# Designing an antibody Fv against elongation factor Tu

Our site was built around an arginine, set among other charged residues in a loop of elongation factor Tu from Paenibacillaceae. We never made or tested any of these binders; the structures and binding effects were all predictions.

The target sequence, possibly a single domain: MFELEVKDVFKITGRGYVIAGEITESGAILRNGDTLVNKEDREQKIEVNSIEMLNYGSASRKLNHIGFLTDISDEAAKALVGKRLCKK

The starting Fv: VH: EVQLVESGGGLVQPGGSLRLSCAASGFTFSDYYMSWVRQAPGKGPEWVANISQSGTKTHYVDSVKGRFTISRDNAKNSLYLQMNSLRAEDTAVYYCARLDDDLDALDYWGQGTLVTVSS VL: DIQMTQSPSSLSASVGDRVTVTCRASEFIDDDLNWYQQKPGKAPKVLIYAASNLYSGVPSRFSGSGSGTDFTLTISSLQPEDFATYYCQQMDSSPYTFGQGTKLEIK

Computed backbone of the complex, before any changes:
Amino acid sequence: MFELEVKDVFKITGRGYVIAGEITESGAILRNGDTLVNKEDREQKIEVNSIEMLNYGSASRKLNHIGFLTDISDEAAKALVGKRLCKK
Amino acid sequence: EVQLVESGGGLVQPGGSLRLSCAASGFTFSDYYMSWVRQAPGKGPEWVANISQSGTKTHYVDSVKGRFTISRDNAKNSLYLQMNSLRAEDTAVYYCARLDDDLDALDYWGQGTLVTVSS
Amino acid sequence: DIQMTQSPSSLSASVGDRVTVTCRASEFIDDDLNWYQQKPGKAPKVLIYAASNLYSGVPSRFSGSGSGTDFTLTISSLQPEDFATYYCQQMDSSPYTFGQGTKLEIK
């Protein structure tokens, strides 16, 4: 099982949003084309269009951080901050 | 051992109300989505509602939307179903069930409580 | 809504038989399908989750297969305690619909 806690979201003009977060469970590998589900709303499915390796915060925390590109609305992206996303 | 015990069923007239309760034990209640599933006599089960771990997200089958309210009290390890404006077609055994997010399955069920809606 | 259609509706079989029951989804559900067993007067019990995974404590004579829209539950050698009604359920999206059931009876 894979789980990510969303820490921030970044709009990429013309491409969608990068969802950036901390990996909280790493039992499975996240891959392009995967679908993540919001743990607090199992009806919300987030597509992983492209995996991004991010330099997010201090060097000691970079190994546990990941980002991915997805095509969602501004409102949906902002609402994901603080949420946990999992791959089933 | 995981246990789920439903209560609050009974006989009620159409248009009436009932509140079902489910007492949970043997697991960390707040870690799990919870469900209500009903089964009319001689029929298969019908999923009625889900509630998220924190209680902030709920989903209902269309036939009960606006009439039924699922809720939970994690401090009391309890799940609830408030049923208003009851109809004859709501007559069923109502089960409390645990949804395991890792399995995506209803892995523990109570023994159910009977709700009969009749004139 | 995703409709789940089970076949057959009922089946007569003898102890030791291999039995197969099917479940068809009206839409693609990947592998988000569970199988449950229910005996009279009892709540359903999960047998199979995610189409093919055996739930803990379920006998190995039970197996599940399929993906997409067509799914199968197989009992490789029927035992007396297996006479029950079997239900599939999709967990892809709400409402999380069940099939109408397959009643397995002793011949």

Numbering ran sequentially along each chain, making that arginine R42. Binder residues carry VH or VL; the rest belong to the target. Each candidate was compared with the baseline, the best design so far. Our first baseline had no reliable bound pose.

## VH Y33->F and VL Y96->N

With VH Y33->F in CDR-H1 and VL Y96->N in CDR-L3, predicted binding came out weaker than for the baseline. One substitution removed a hydroxyl, the other an aromatic ring. Neither design settled on the target, so contacts offered no explanation.

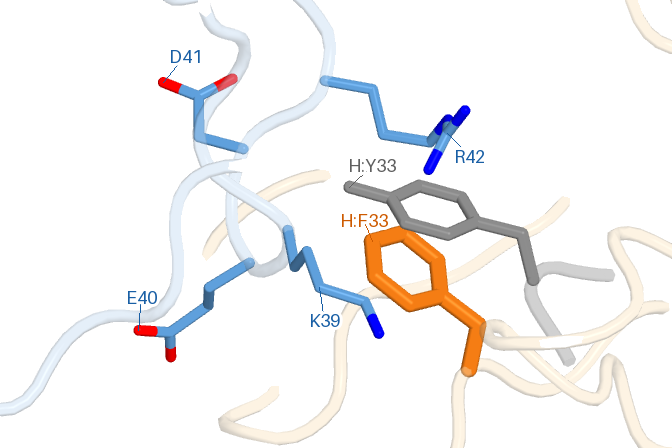
VH Y33->F with target K39 through R42, showing the old side chain in gray, the new in orange and the target in blue. These views use one predicted model apiece and draw its polar contacts as dashes; the text goes by what most predictions agree on, which may be fewer bonds.

## VH Y33->F, VH D102->K and VL D92->K

Introduced into the baseline, VH Y33->F, VH D102->K and VL D92->K produced a loss in predicted binding. Two charges were reversed, in CDR-H3 and CDR-L3, but we still had no dependable pose to interpret.

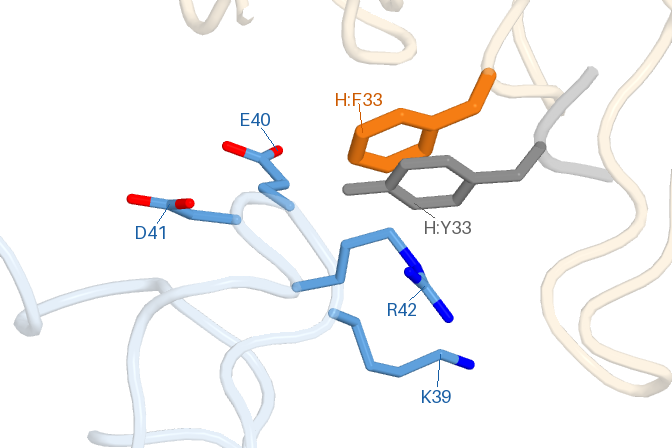
VH Y33->F with target K39, E40, D41 and R42.

## VH L99->Y and VL Y96->F

The candidate carrying VH L99->Y and VL Y96->F was predicted to bind less strongly than the baseline. CDR-H3 gained a ring and CDR-L3 lost a hydroxyl. Its placement remained uncertain, and we kept the starting design.

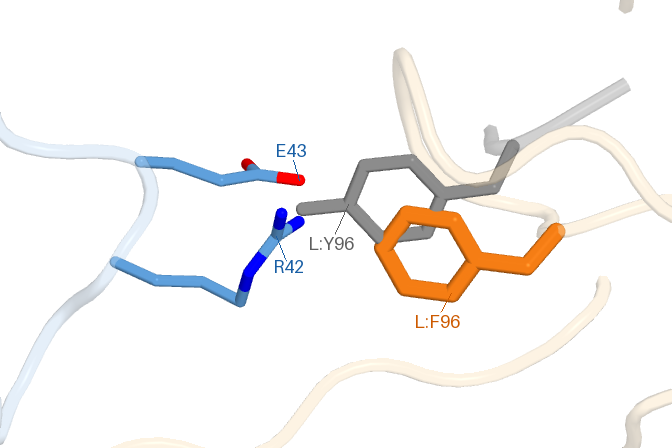
VL Y96->F with target R42 and E43.

## VH D101->F, VH D102->E and VH D104->S

Under VH D101->F, VH D102->E and VH D104->S, all in CDR-H3, predicted binding was far better. Now we had a credible pose. VH F101 nestled against V37, N38, K39, R42 and C86; VH E102 rested on M1; and VH S104 hydrogen-bonded to R42 and K88.

A phenyl ring plausibly suited the valine, cysteine and long side-chain stems better than a carboxylate, which is costly to bury. We could not divide the credit here, and all three entered the baseline.

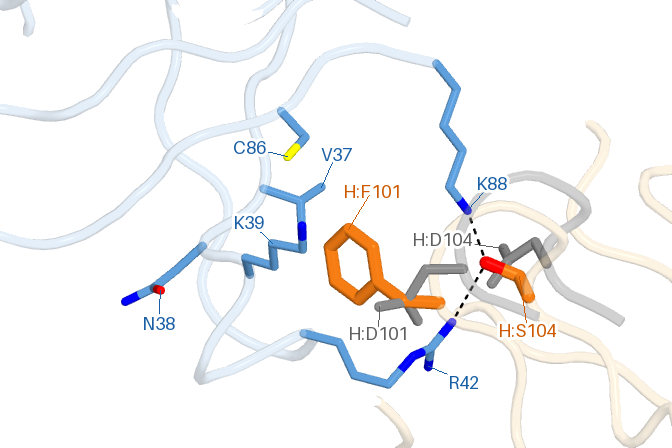
VH D101->F and VH D104->S with target V37, R42, C86 and K88.

## VH S52->R and VH F101->M

With VH S52->R in CDR-H2 and VH F101->M, computed binding came out far weaker. VH S52 had grazed E40 and VH F101 had covered the V37 patch; now the pose itself became unreliable. Flexible methionine may have replaced the ring poorly, or arginine may have been too bulky.

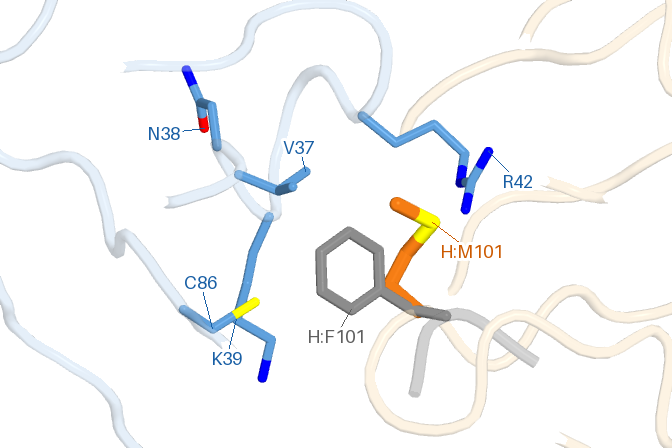
VH F101->M with target V37, N38, K39, R42 and C86.

## VH S52->N

On its own, VH S52->N produced a gain in predicted binding. Where serine had only brushed E40, asparagine hydrogen-bonded to its backbone, and VL S94 picked up a hydrogen bond to E43. The slightly longer amide apparently had just the reach required. This became our baseline.

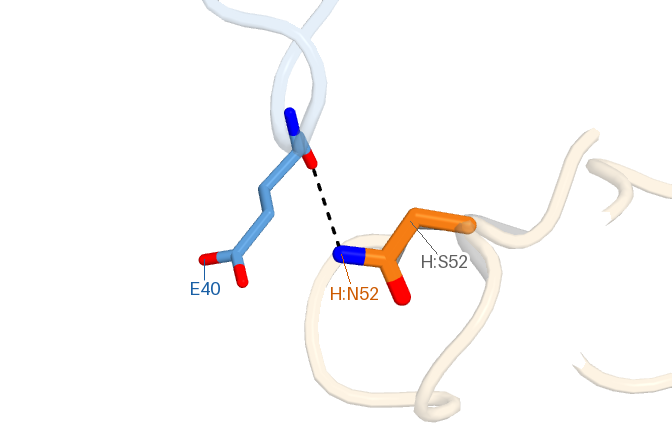
VH S52->N with target E40.

## VL Y96->N

The VL Y96->N candidate was expected to bind about as strongly as the baseline. Tyrosine had hydrogen-bonded to R42 and E43; asparagine kept only R42. VH S104 also lost its bond to R42, while VH L99 came to lie against that arginine. The ring seemed dispensable here, but the baseline stood.

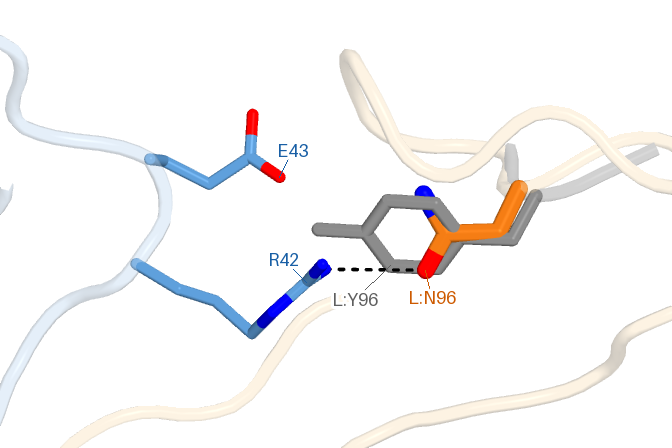
VL Y96->N with target R42 and E43.

## VH S104->W and VL D92->Q

Under VH S104->W and VL D92->Q, modelled binding was essentially unaffected. Tryptophan leaned on R42 in place of serine's hydrogen bond. Glutamine hydrogen-bonded to K45, replacing a salt bridge and a backbone bond.

R42 also lost packing with VH Y33 and bonds to VL M91 and VL Y96, but gained a bond to the VH F101 backbone, while VL D30 formed a salt bridge with K88. These exchanges seemed to cancel, and we kept neither substitution.

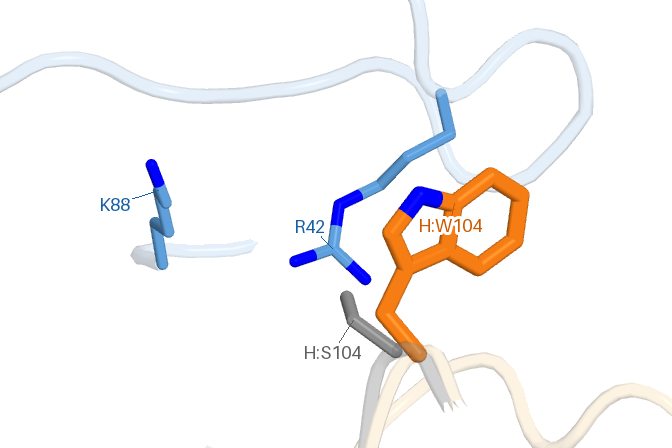
VH S104->W with target R42 and K88.

## VH Y33->E and VH N50->I

With VH Y33->E and VH N50->I, predicted binding came out weaker. Look at what the tyrosine had done: it packed against R42 and hydrogen-bonded to the backbone of K39, E40, D41 and R42. Glutamate kept the packing and added a salt bridge to R42, but lost those backbone bonds. VH position 50, in CDR-H2, only skimmed R42 either way.

VH L99 gained contact with R42, while VL M91 and VL Y96 lost their bonds to it. One charge pair probably could not replace that network, though isoleucine may have contributed.

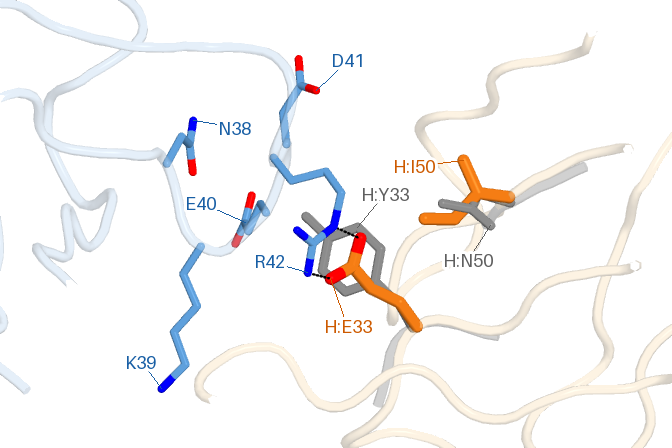
VH Y33->E and VH N50->I with target N38 through R42.

## VL D92->E and VL Y96->Q

Together, VL D92->E and VL Y96->Q produced no net change in computed binding. Glutamate preserved the salt bridge to K45 without the backbone bond, and glutamine held E43 but released R42. Both positions appeared to accept related polar chemistry, and the baseline stayed.

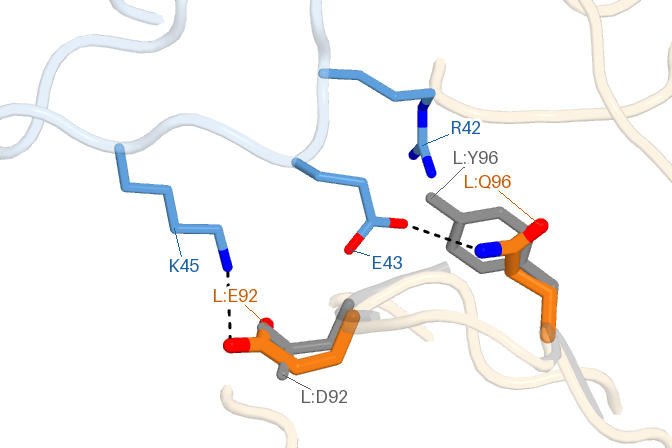
VL D92->E and VL Y96->Q with target R42, E43 and K45.

## VH Y33->T and VL Y96->D

The candidate with VH Y33->T and VL Y96->D was predicted to bind far less strongly. Threonine, presumably too short, retained none of the tyrosine's hold on the loop. Aspartate traded two hydrogen bonds for a salt bridge to R42, but sat near the negative E43. R42 gained packing from VH L99 and lost bonds to VH S104 and VL M91. Lost anchoring and repulsion could both have mattered.

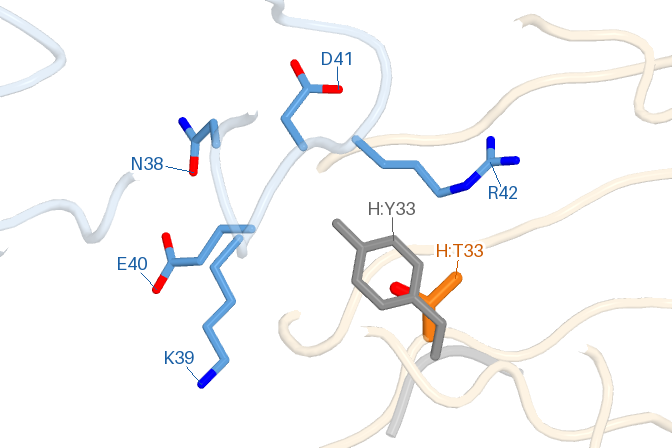
VH Y33->T with target N38 through R42.

## VH F101->A

Under VH F101->A, predicted binding was far worse. Alanine made no lasting contact where the ring had lain across V37, N38, K39, R42 and C86. This single substitution isolated the side chain, and suggested that its packing was a main support of the interface.

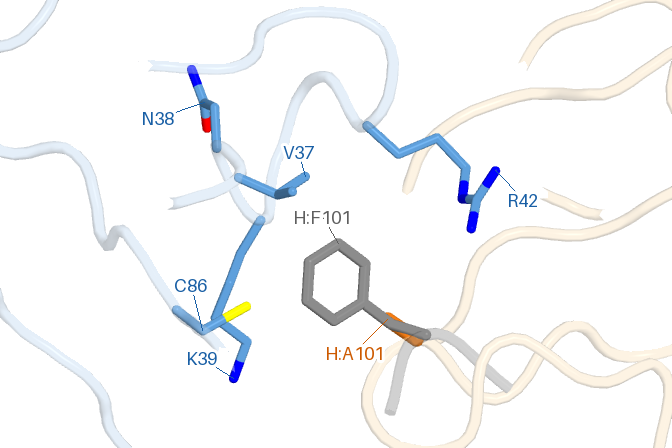
VH F101->A with target V37, N38, K39, R42 and C86.

## VH F101->Y and VH L103->Y

With VH F101->Y and VH L103->Y, modelled binding came out far weaker. VH Y101 kept only K39 from the patch, VH Y103 lost leucine's faint contact with K88, and VL S94 let go of E43. Perhaps the patch had no room for a hydroxyl, or the second ring distorted CDR-H3.

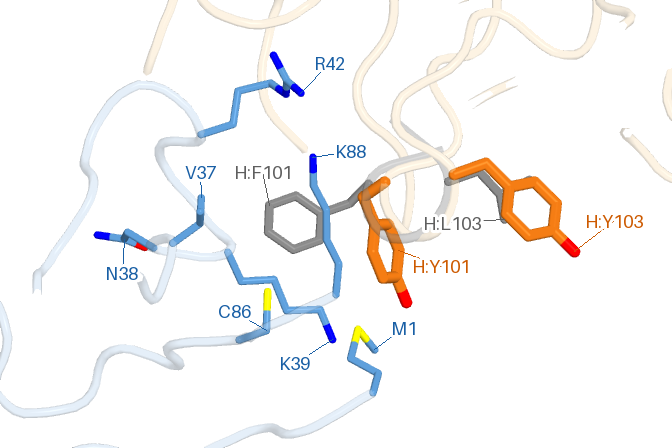
VH F101->Y and VH L103->Y with target V37, K39, R42, C86 and K88.

## VH H59->Y

Introduced into CDR-H2, VH H59->Y produced no net change in predicted binding. Tyrosine lay against E43 as histidine had, and added a hydrogen bond to D41. That bond may simply have replaced one to water. We did not keep it.

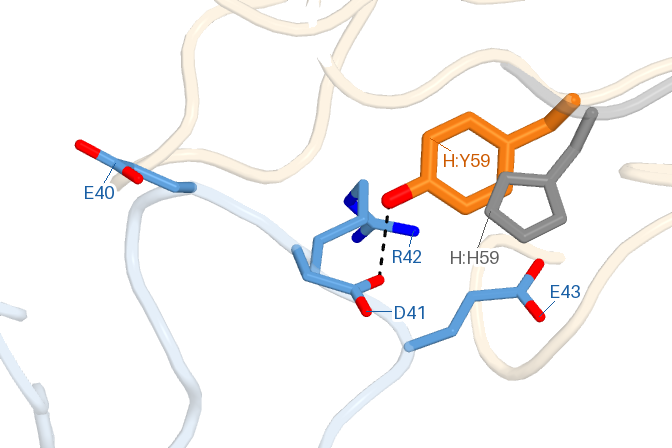
VH H59->Y with target D41, R42 and E43.

## VH N50->T and VH H59->Y

The candidate combining VH N50->T and VH H59->Y was predicted to bind more strongly than the baseline. Threonine gave up asparagine's marginal contact with R42. Tyrosine again lay against E43 and bonded to D41, but now also reached the R42 backbone.

Since tyrosine alone had been neutral, threonine seemed to matter, perhaps by letting it settle closer. We never saw threonine alone, and both were carried forward.

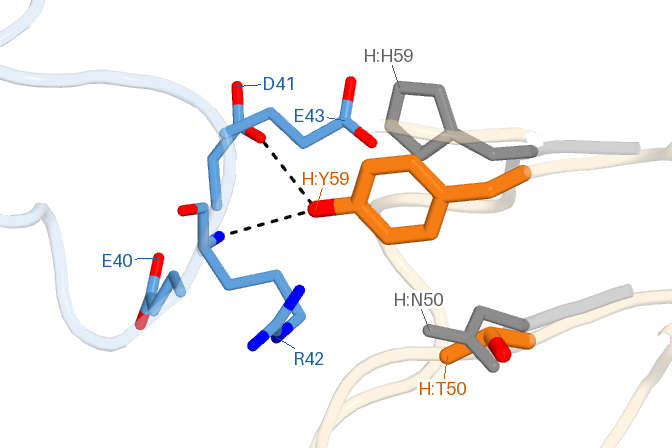
VH N50->T and VH H59->Y with target E40 through E43.

## What this target wanted

That last candidate was the best overall, with a confidently modelled interface and far better predicted binding than the start. It carried VH N50->T, S52->N, H59->Y, D101->F, D102->E and D104->S, with VL unchanged.

Its sequence: VH: EVQLVESGGGLVQPGGSLRLSCAASGFTFSDYYMSWVRQAPGKGPEWVATINQSGTKTYYVDSVKGRFTISRDNAKNSLYLQMNSLRAEDTAVYYCARLDFELSALDYWGQGTLVTVSS VL: DIQMTQSPSSLSASVGDRVTVTCRASEFIDDDLNWYQQKPGKAPKVLIYAASNLYSGVPSRFSGSGSGTDFTLTISSLQPEDFATYYCQQMDSSPYTFGQGTKLEIK

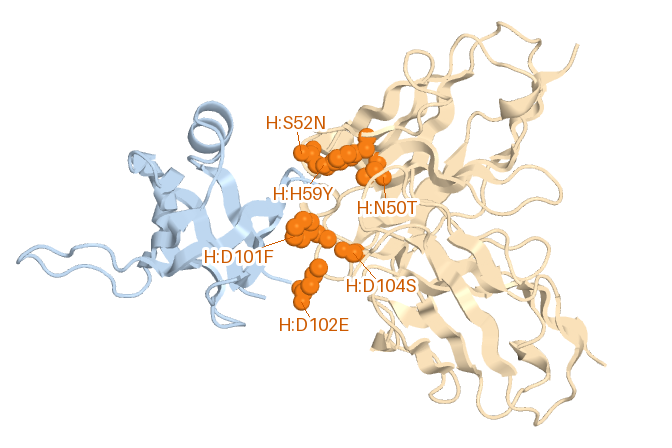
The final complex, with the target pale blue, the binder pale orange and side chains differing from the start as orange spheres.

The predictions favored phenylalanine at VH 101, covering the patch around V37 and C86, and a grip on the backbone of the K39 to R42 loop. That grip came from tyrosine at VH 33, asparagine at VH 52, glutamine at VH 53 and tyrosine at VH 59, the last paired with threonine at VH 50.

R42 was the hub, also receiving hydrogen bonds from VH S104, VL Y96 and the VL M91 backbone. At the edges, VL S94 held E43, while VL D32 and VL D92 paired with K88 and K45. VL 92 and VL 96 tolerated some other polar side chains.

The predictions argued most clearly against shrinking VH F101. With less certainty, since these substitutions came in pairs, they disfavored methionine or tyrosine there, replacing VH Y33, and placing an acid at VL 96 beside E43. Both candidates that gave up tyrosine to form a salt bridge with R42 fared worse, so the favored approach was to surround that arginine with rings and neutral hydrogen bonds.